Engineer: The target is a PPC domain-containing protein from the Parcubacteria group: MIVLSRGEEVIAALTKYCDEHGIHAAAFHAIGSVDRVKIGYYDLKKREYFFTEESGEFEVASMNGNVALVEGRPFIHAHAVLTACDEGGRVLGAHVKEAHVAVTLEVFLIALDISLSREYDEEVGLKLLKI

The starting binder is a nanobody, numbered sequentially along its chain: QVQLQESGGGLVQAGGSLRLSCAASGTSSGSNLRGWYRQAPGKEREFVATINSGGNTVYADSVKGRFTISRDNAKNTVYLQMNSLKPEDTAVYYCAVIRFRPGQDTYWGQGTQVTVSS

Backbone model:
């Protein structure tokens, strides 16, 4: 169990945690709240990500991801479903580039005793898991 | 500002050994991931080895069992002991300081040439 505090950036904090604990392969899920996010999707035709930055109080209804090695370093791949706390009640779901903890984020992480890495895939233009 | 200085490269016969050093300044010695990467002519830079502040290591498959990364936190220095060298190990070797902060990039040294003759 990893608990992130207000002001921490989720991807950077999880990457640092995995590095410090020698975690090279893992699965995780999280719930909590964030107040600033950089989220997006990959456009396969353009071979690039498109990101949007959003501010406001969001409940993290779901965050799921994995940890693998990219060039000898832990790499966090995460997707989330975020619900806005305002009257609009917007739901955002996407790939997470950055997320900043508003109150708390509770992360269940299960380390795996396997070799897991990502390598560039020429067909899609991304670093994909290699099993 | 982070500065990295590699040393210990040179010409060596196949089967020989070299020890590379990388001294860092402008960063604390115990708070980041350090690594060695290499680039052969006409190829992309490739991962060789990393070591974290706690001493946990990762190696590329191509060097596992032949190369050993180590660090001396008192000297803010990392080393790469390269044994049983092969001609395919010929490359410019770069050391790196990898930081885990939003928007922070990896810092690279200038590189040191390693040439393994057959």
């Amino acid at each position: 169990m990893i608990v992130l505090s207000r002001g921490e950036e989720v991807i950077a904090a999880l990457t640092k945690y995995c590095d410090e604990h020698g975690i090279h392969a893992a699965a995780f899920h999280a719930i909590g709240s964030v107040d600033r996010v950089k989220i997006g999707y990959y456009d396969l035709k353009k071979r690039e990500y498109f990101f949007t930055e959003e501010s406001g109080e969001f409940e993290v209804a779901s965050m799921n991801g994995n940890v693998a090695l990219v060039e000898g370093r832990p790499f966090i791949h995460a997707h989330a479903v975020l619900t806005a706390c305002d009257e609009g009640g917007r739901v955002l779901g996407a790939h997470v580039k950055e997320a900043h903890v508003a109150v708390t984020l509770e992360v269940f992480l299960i380390a795996l005793d396997i070799s897991l890495s990502r390598e560039y895939d020429e067909e899609v233009g991304l670093k994909l898991l290699k099993i | 500002q982070v500065q990295l200085q590699e040393s210990g490269g040179g010409l060596v016969q196949a089967g020989g050994s070299l020890r590379l050093s990388c001294a860092a300044s402008g960063t604390s010695s115990g708070s980041n991931l350090r690594g060695w990467y290499r680039q052969a002519p006409g190829k992309e830079r490739e991962f060789v080895a990393t070591i974290n502040s706690g001493g946990n290591t990762v190696y590329a498959d191509s060097v596992k069992g032949r190369f050993t990364i180590s660090r001396d936190n008192a000297k803010n220095t990392v080393y790469l002991q390269m044994n049983s060298l092969k001609p395919e190990d010929t490359a410019v070797y770069y050391c790196a300081v990898i930081r885990f902060r939003p928007g922070q990039d990896t810092y690279w040294g200038q590189g040191t040439q390693v040439t393994v003759s057959s």

Analyst: Every structure here, and every verdict on whether binding rises, falls or holds, is computed rather than measured.

Engineer: The first trial is T50→A in the binder's CDR2. T50 rests against target G72 and hydrogen-bonds to its backbone. Does this weaken or strengthen the association?

Analyst: It weakens it greatly in the prediction, leaving no reliable pose. Alanine lacks both the hydroxyl and some of the bulk that threonine probably needs to hold this target loop.

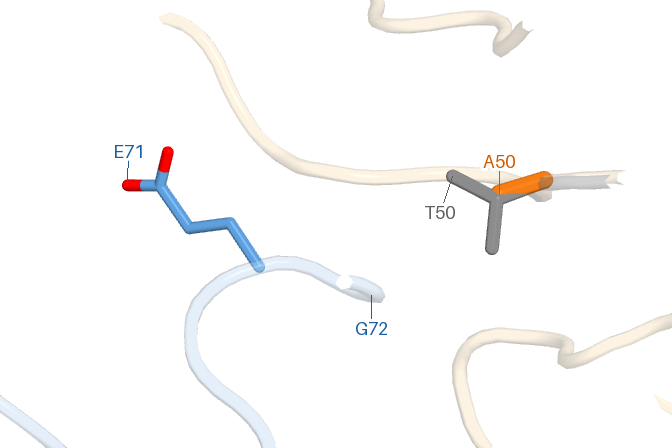
T50→A overlaid on the earlier pose near target E71 and G72, with the old side chain gray, the new one orange and target residues blue. The close-ups each come from a single predicted structure, whose polar contacts are dashed; the text counts only contacts that most of the models share.

Engineer: N52, also in CDR2, hydrogen-bonds to the backbone of target D19. Does the binder bind better with N52→K?

Analyst: No, predicted binding is far worse, and the placement becomes uncertain. Despite the acidic residues nearby, lysine may be too long to reproduce asparagine's short-range bond.

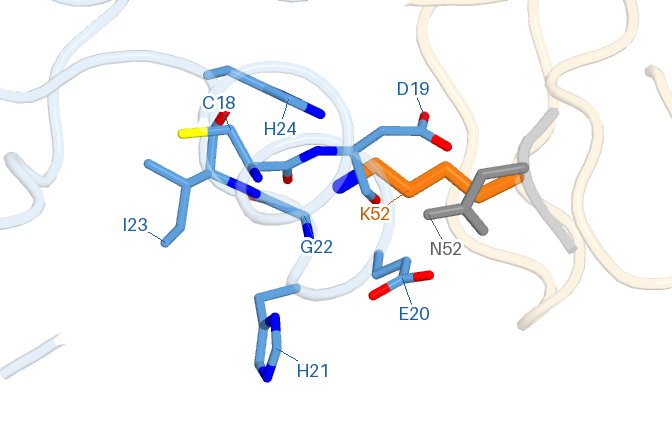
N52→K overlaid on the earlier pose near target D19, E20 and H21.

Engineer: Next is S31→T + N56→I + R101→E, one mutation in each CDR. S31 grazes target K16, N56 grazes H21 and G22, and R101 grazes A12. True or false: this variant binds less tightly than the template, our best design so far.

Analyst: True, it is predicted to bind less tightly, with no dependable pose. Such faint contacts don't explain the loss, and no single mutation can be blamed.

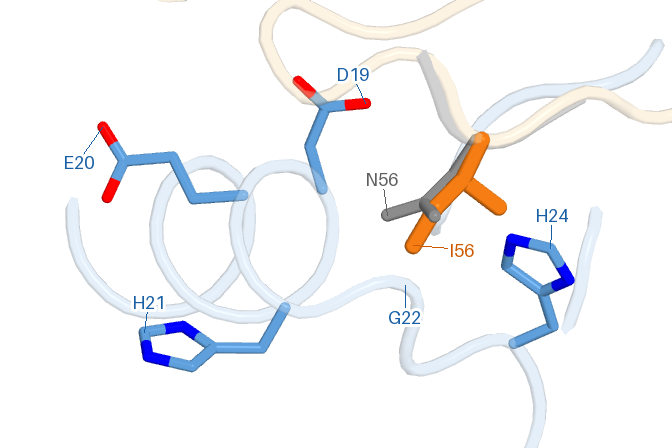
N56→I overlaid on the earlier pose near target H21 and G22.

Engineer: F100 in CDR3 lies against T15, K16 and D19 on a target helix. Does F100→V loosen or tighten binding?

Analyst: It loosens it sharply in the model, and no convincing complex forms. Valine is still hydrophobic, but likely too small to span the surface the ring covers.

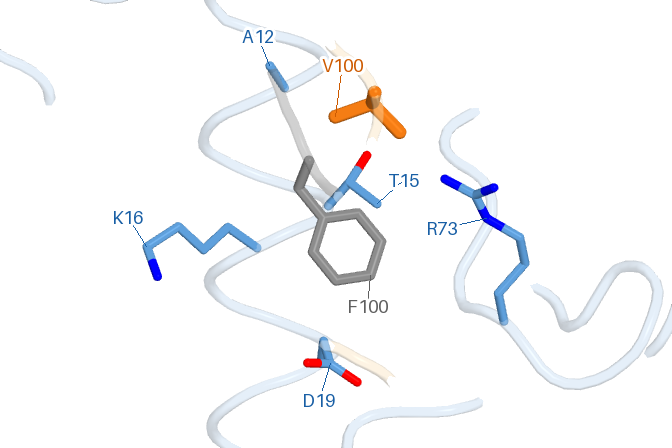
F100→V overlaid on the earlier pose near target T15, K16 and D19.

Engineer: Take F100→Y + P102→N + T106→L, all in CDR3. Besides F100's helix contacts, P102 sits against target E9 and A12, and T106 hydrogen-bonds to target R73. Is binding better?

Analyst: No, it is computed to be much worse, without a trustworthy pose. Leucine cannot make threonine's bond, but the extra hydroxyl at 100 or the lost proline could also matter.

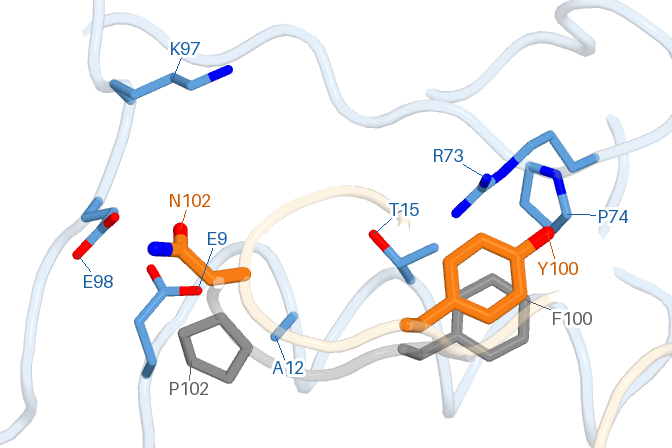
F100→Y + P102→N overlaid on the earlier pose near target E9, A12 and T15.

Engineer: Now L33→A + T50→A + I98→A. L33 in CDR1 touches target D19 and R73, T50 holds target G72, and I98 in CDR3 leans on R73. True or false: this binds less tightly than the template.

Analyst: True, by a wide predicted margin, and the pose is unresolved. T50→A alone already costs heavily, so this says little about the other two.

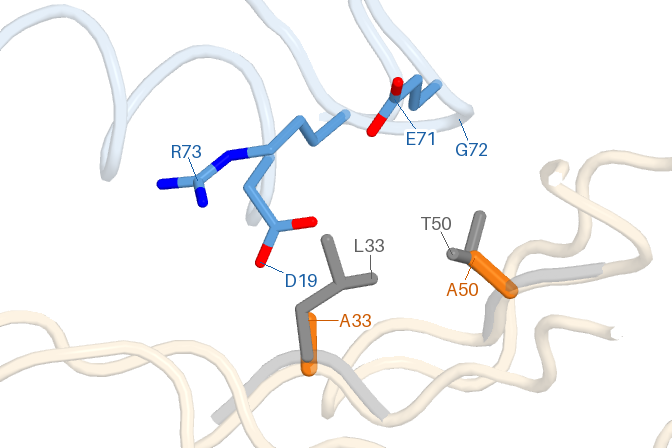
L33→A + T50→A overlaid on the earlier pose near target D19, G72 and R73.

Engineer: G54 in CDR2 has no consistent contact with the target. Does G54→R weaken or strengthen the association?

Analyst: It strengthens it, according to the prediction, and this variant becomes the template. R54 hydrogen-bonds to the backbone of target E20. Its long side chain apparently adds a foothold near the helix's end, where the acidic surroundings may also suit a positive charge.

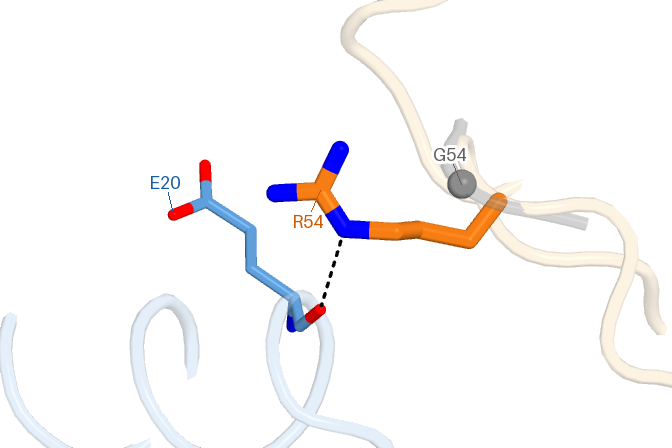
G54→R beside target E20.

Engineer: On that template comes L33→Y + I98→V + T106→D. All three original residues contact target R73, and L33 also meets D19. Does it bind better?

Analyst: No, far worse in the model, with no secure pose. Aspartate could in principle pair with arginine, but a larger residue at 33 and a smaller one at 98 may spoil the fit around it.

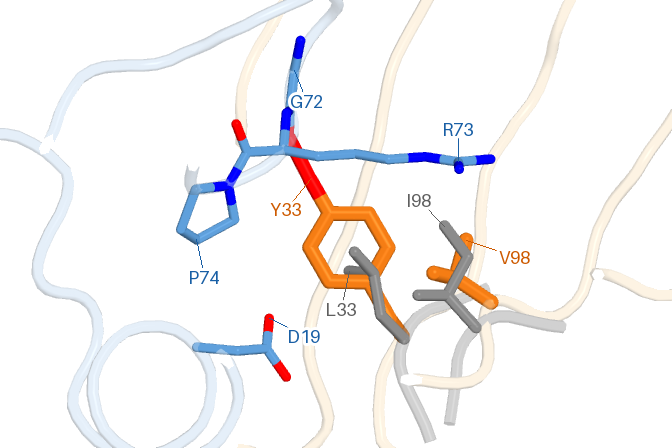
L33→Y + I98→V near target D19 and R73.

Engineer: Then N56→I + T57→P + T106→E. In this template, N56 and T57 in CDR2 make no lasting target contact, while T106 hydrogen-bonds to target R73. True or false: the variant binds less tightly.

Analyst: False; it is predicted to bind more tightly, and all three mutations carry forward. E106 forms a salt bridge with R73, while binder D105 loses its own. Framework residue Y37 gains a hydrogen bond to R73. I56 only brushes target G22 and H24, and P57 makes no regular contact. The new arrangement around R73 is a plausible cause, though no mutation is isolated.

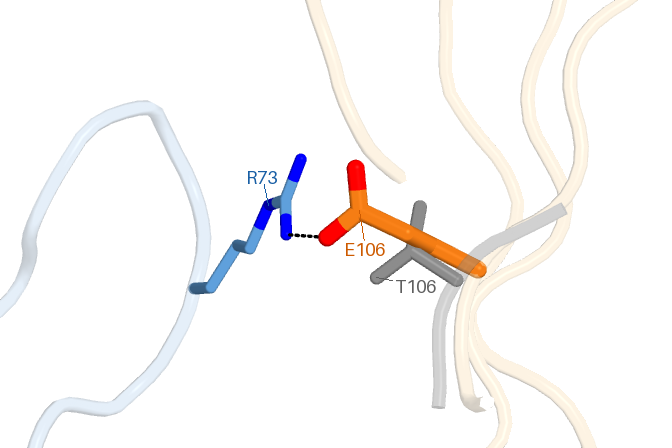
T106→E beside target R73.

Engineer: What about L33→F + R54→Y + V58→N? L33 touches target D19 and R73, R54 lies against target E20 and bonds to its backbone, and V58 in CDR2 covers target L69 and G72. Weaker or stronger?

Analyst: Much weaker, as computed, and the binder finds no clear position. Crowding at 33, losing the arginine, or putting a polar group against L69 could each contribute.

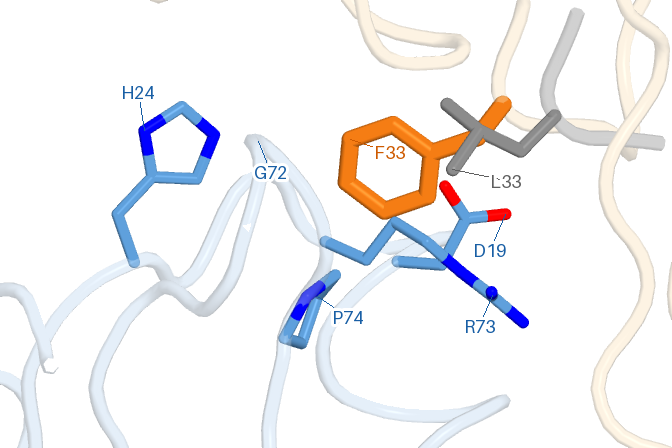
L33→F near target D19 and R73.

Engineer: Consider N52→K + I56→T + F100→E. N52 bonds to target D19's backbone, I56 skims G22 and H24, and F100 now reaches R73 and P74 as well as T15, K16 and D19. Is binding better?

Analyst: No, the prediction is far worse and gives no credible pose. N52→K was damaging by itself, and glutamate at 100 may add to that by replacing a ring with negative charge near D19.

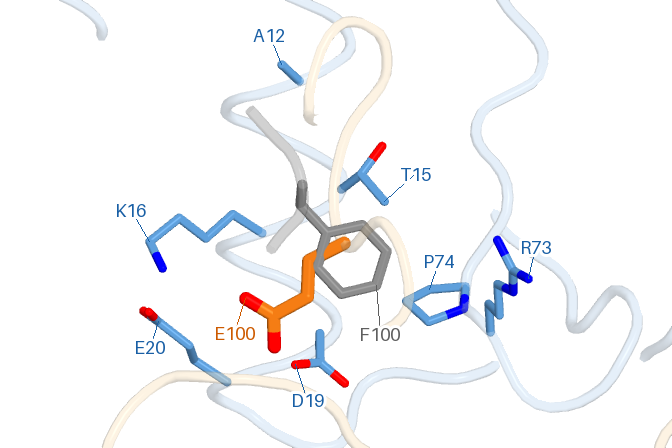
F100→E overlaid on the earlier pose near target K16, D19 and R73.

Engineer: Next, L33→H + R54→Y + F100→K. L33 and F100 both touch target D19 and R73, and R54 holds target E20. True or false: this binds less tightly than the template.

Analyst: True, much less tightly in the model, with the pose undetermined. Two hydrophobic contacts turn polar and the arginine disappears, so several causes are possible.

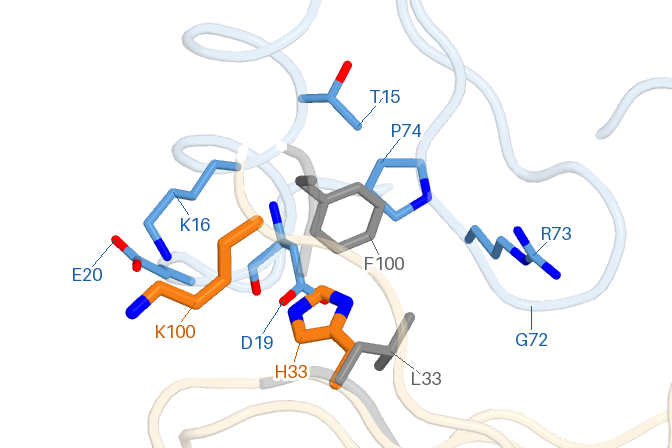
F100→K + L33→H overlaid on the earlier pose near target D19 and R73.

Engineer: Now L33→W + I56→L + F100→G, again changing the pair against target D19 and R73, plus the light contact with G22 and H24. Does that weaken or strengthen the association?

Analyst: It weakens it severely in the prediction, and no firm pose emerges. Glycine removes the side chain at 100 altogether, and tryptophan at 33 probably cannot fill in from its different position.

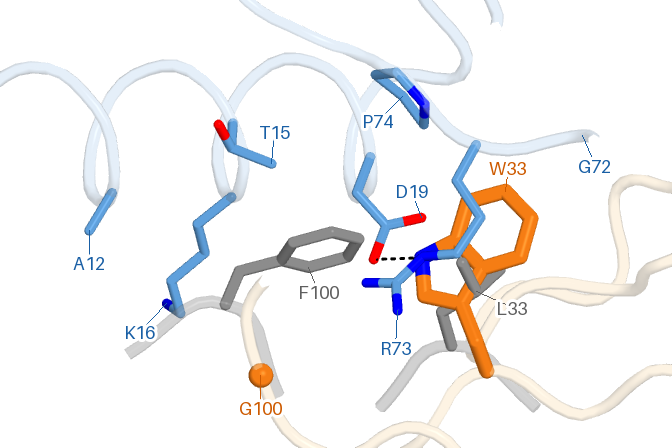
F100→G + L33→W near target T15, D19 and R73.

Engineer: P102 currently rests on target A12. Does the binder bind better with P102→N alone?

Analyst: No, predicted binding is about the same, so the template stays. N102 only grazes A12, and F100 loses its contact with target R73, so neither contact seems critical. This suggests that F100→Y or T106→L caused the earlier CDR3 loss, although the template differed.

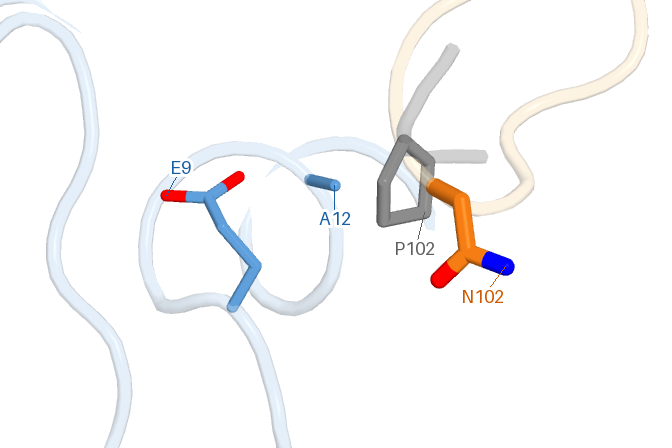
P102→N near target E9 and A12.

Engineer: Take L33→Y alone, replacing the leucine against target D19 and R73. True or false: it binds less tightly than the template.

Analyst: True, far less tightly as modelled, with no reliable placement. The site seems to suit a compact aliphatic side chain better than a large polar ring. This mutation could account for the loss in the earlier trial that included it.

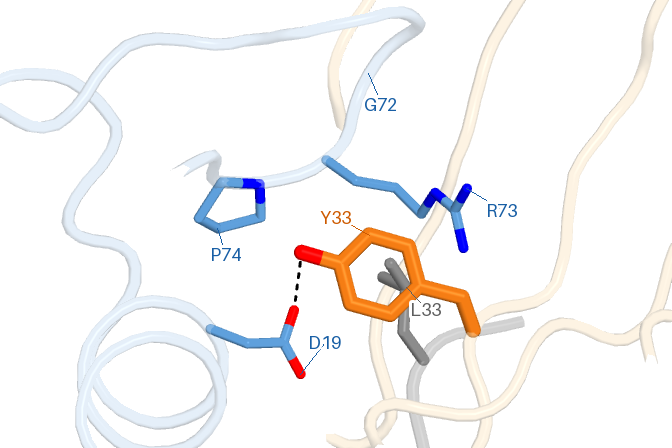
L33→Y near target D19, G72 and R73.

Engineer: Which design is best overall?

Analyst: The one carrying G54→R + N56→I + T57→P + T106→E. It is predicted to bind far better than the start, with moderate confidence in its interface: QVQLQESGGGLVQAGGSLRLSCAASGTSSGSNLRGWYRQAPGKEREFVATINSRGIPVYADSVKGRFTISRDNAKNTVYLQMNSLKPEDTAVYYCAVIRFRPGQDEYWGQGTQVTVSS

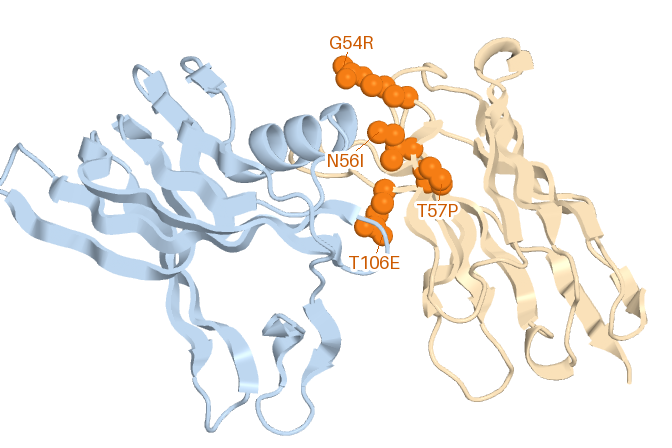
The final complex, with the target pale blue, the binder pale orange and the side chains that differ from the start as orange spheres.

Engineer: What does this target want from a binder?

Analyst: The predictions favor gripping both the target helix around D19 and the stretch from E71 to P74. On the binder, they favor a compact aliphatic residue at 33, a broad hydrophobic ring at 100, and small polar T50 and N52 bonding to the target's backbone. Single mutations support keeping all four, and arginine at 54 adds a hold on target E20.

Glutamate at 106 pairs with target R73, though its benefit appears only in combination. Binder Y37, F47, V58 and I98 complete the contacts around target L69 and E71 to R73, but none is varied alone. Position 102 tolerates asparagine. The predictions argue against shrinking 50 or 100, putting lysine at 52, or placing tyrosine, and probably other rings, at 33.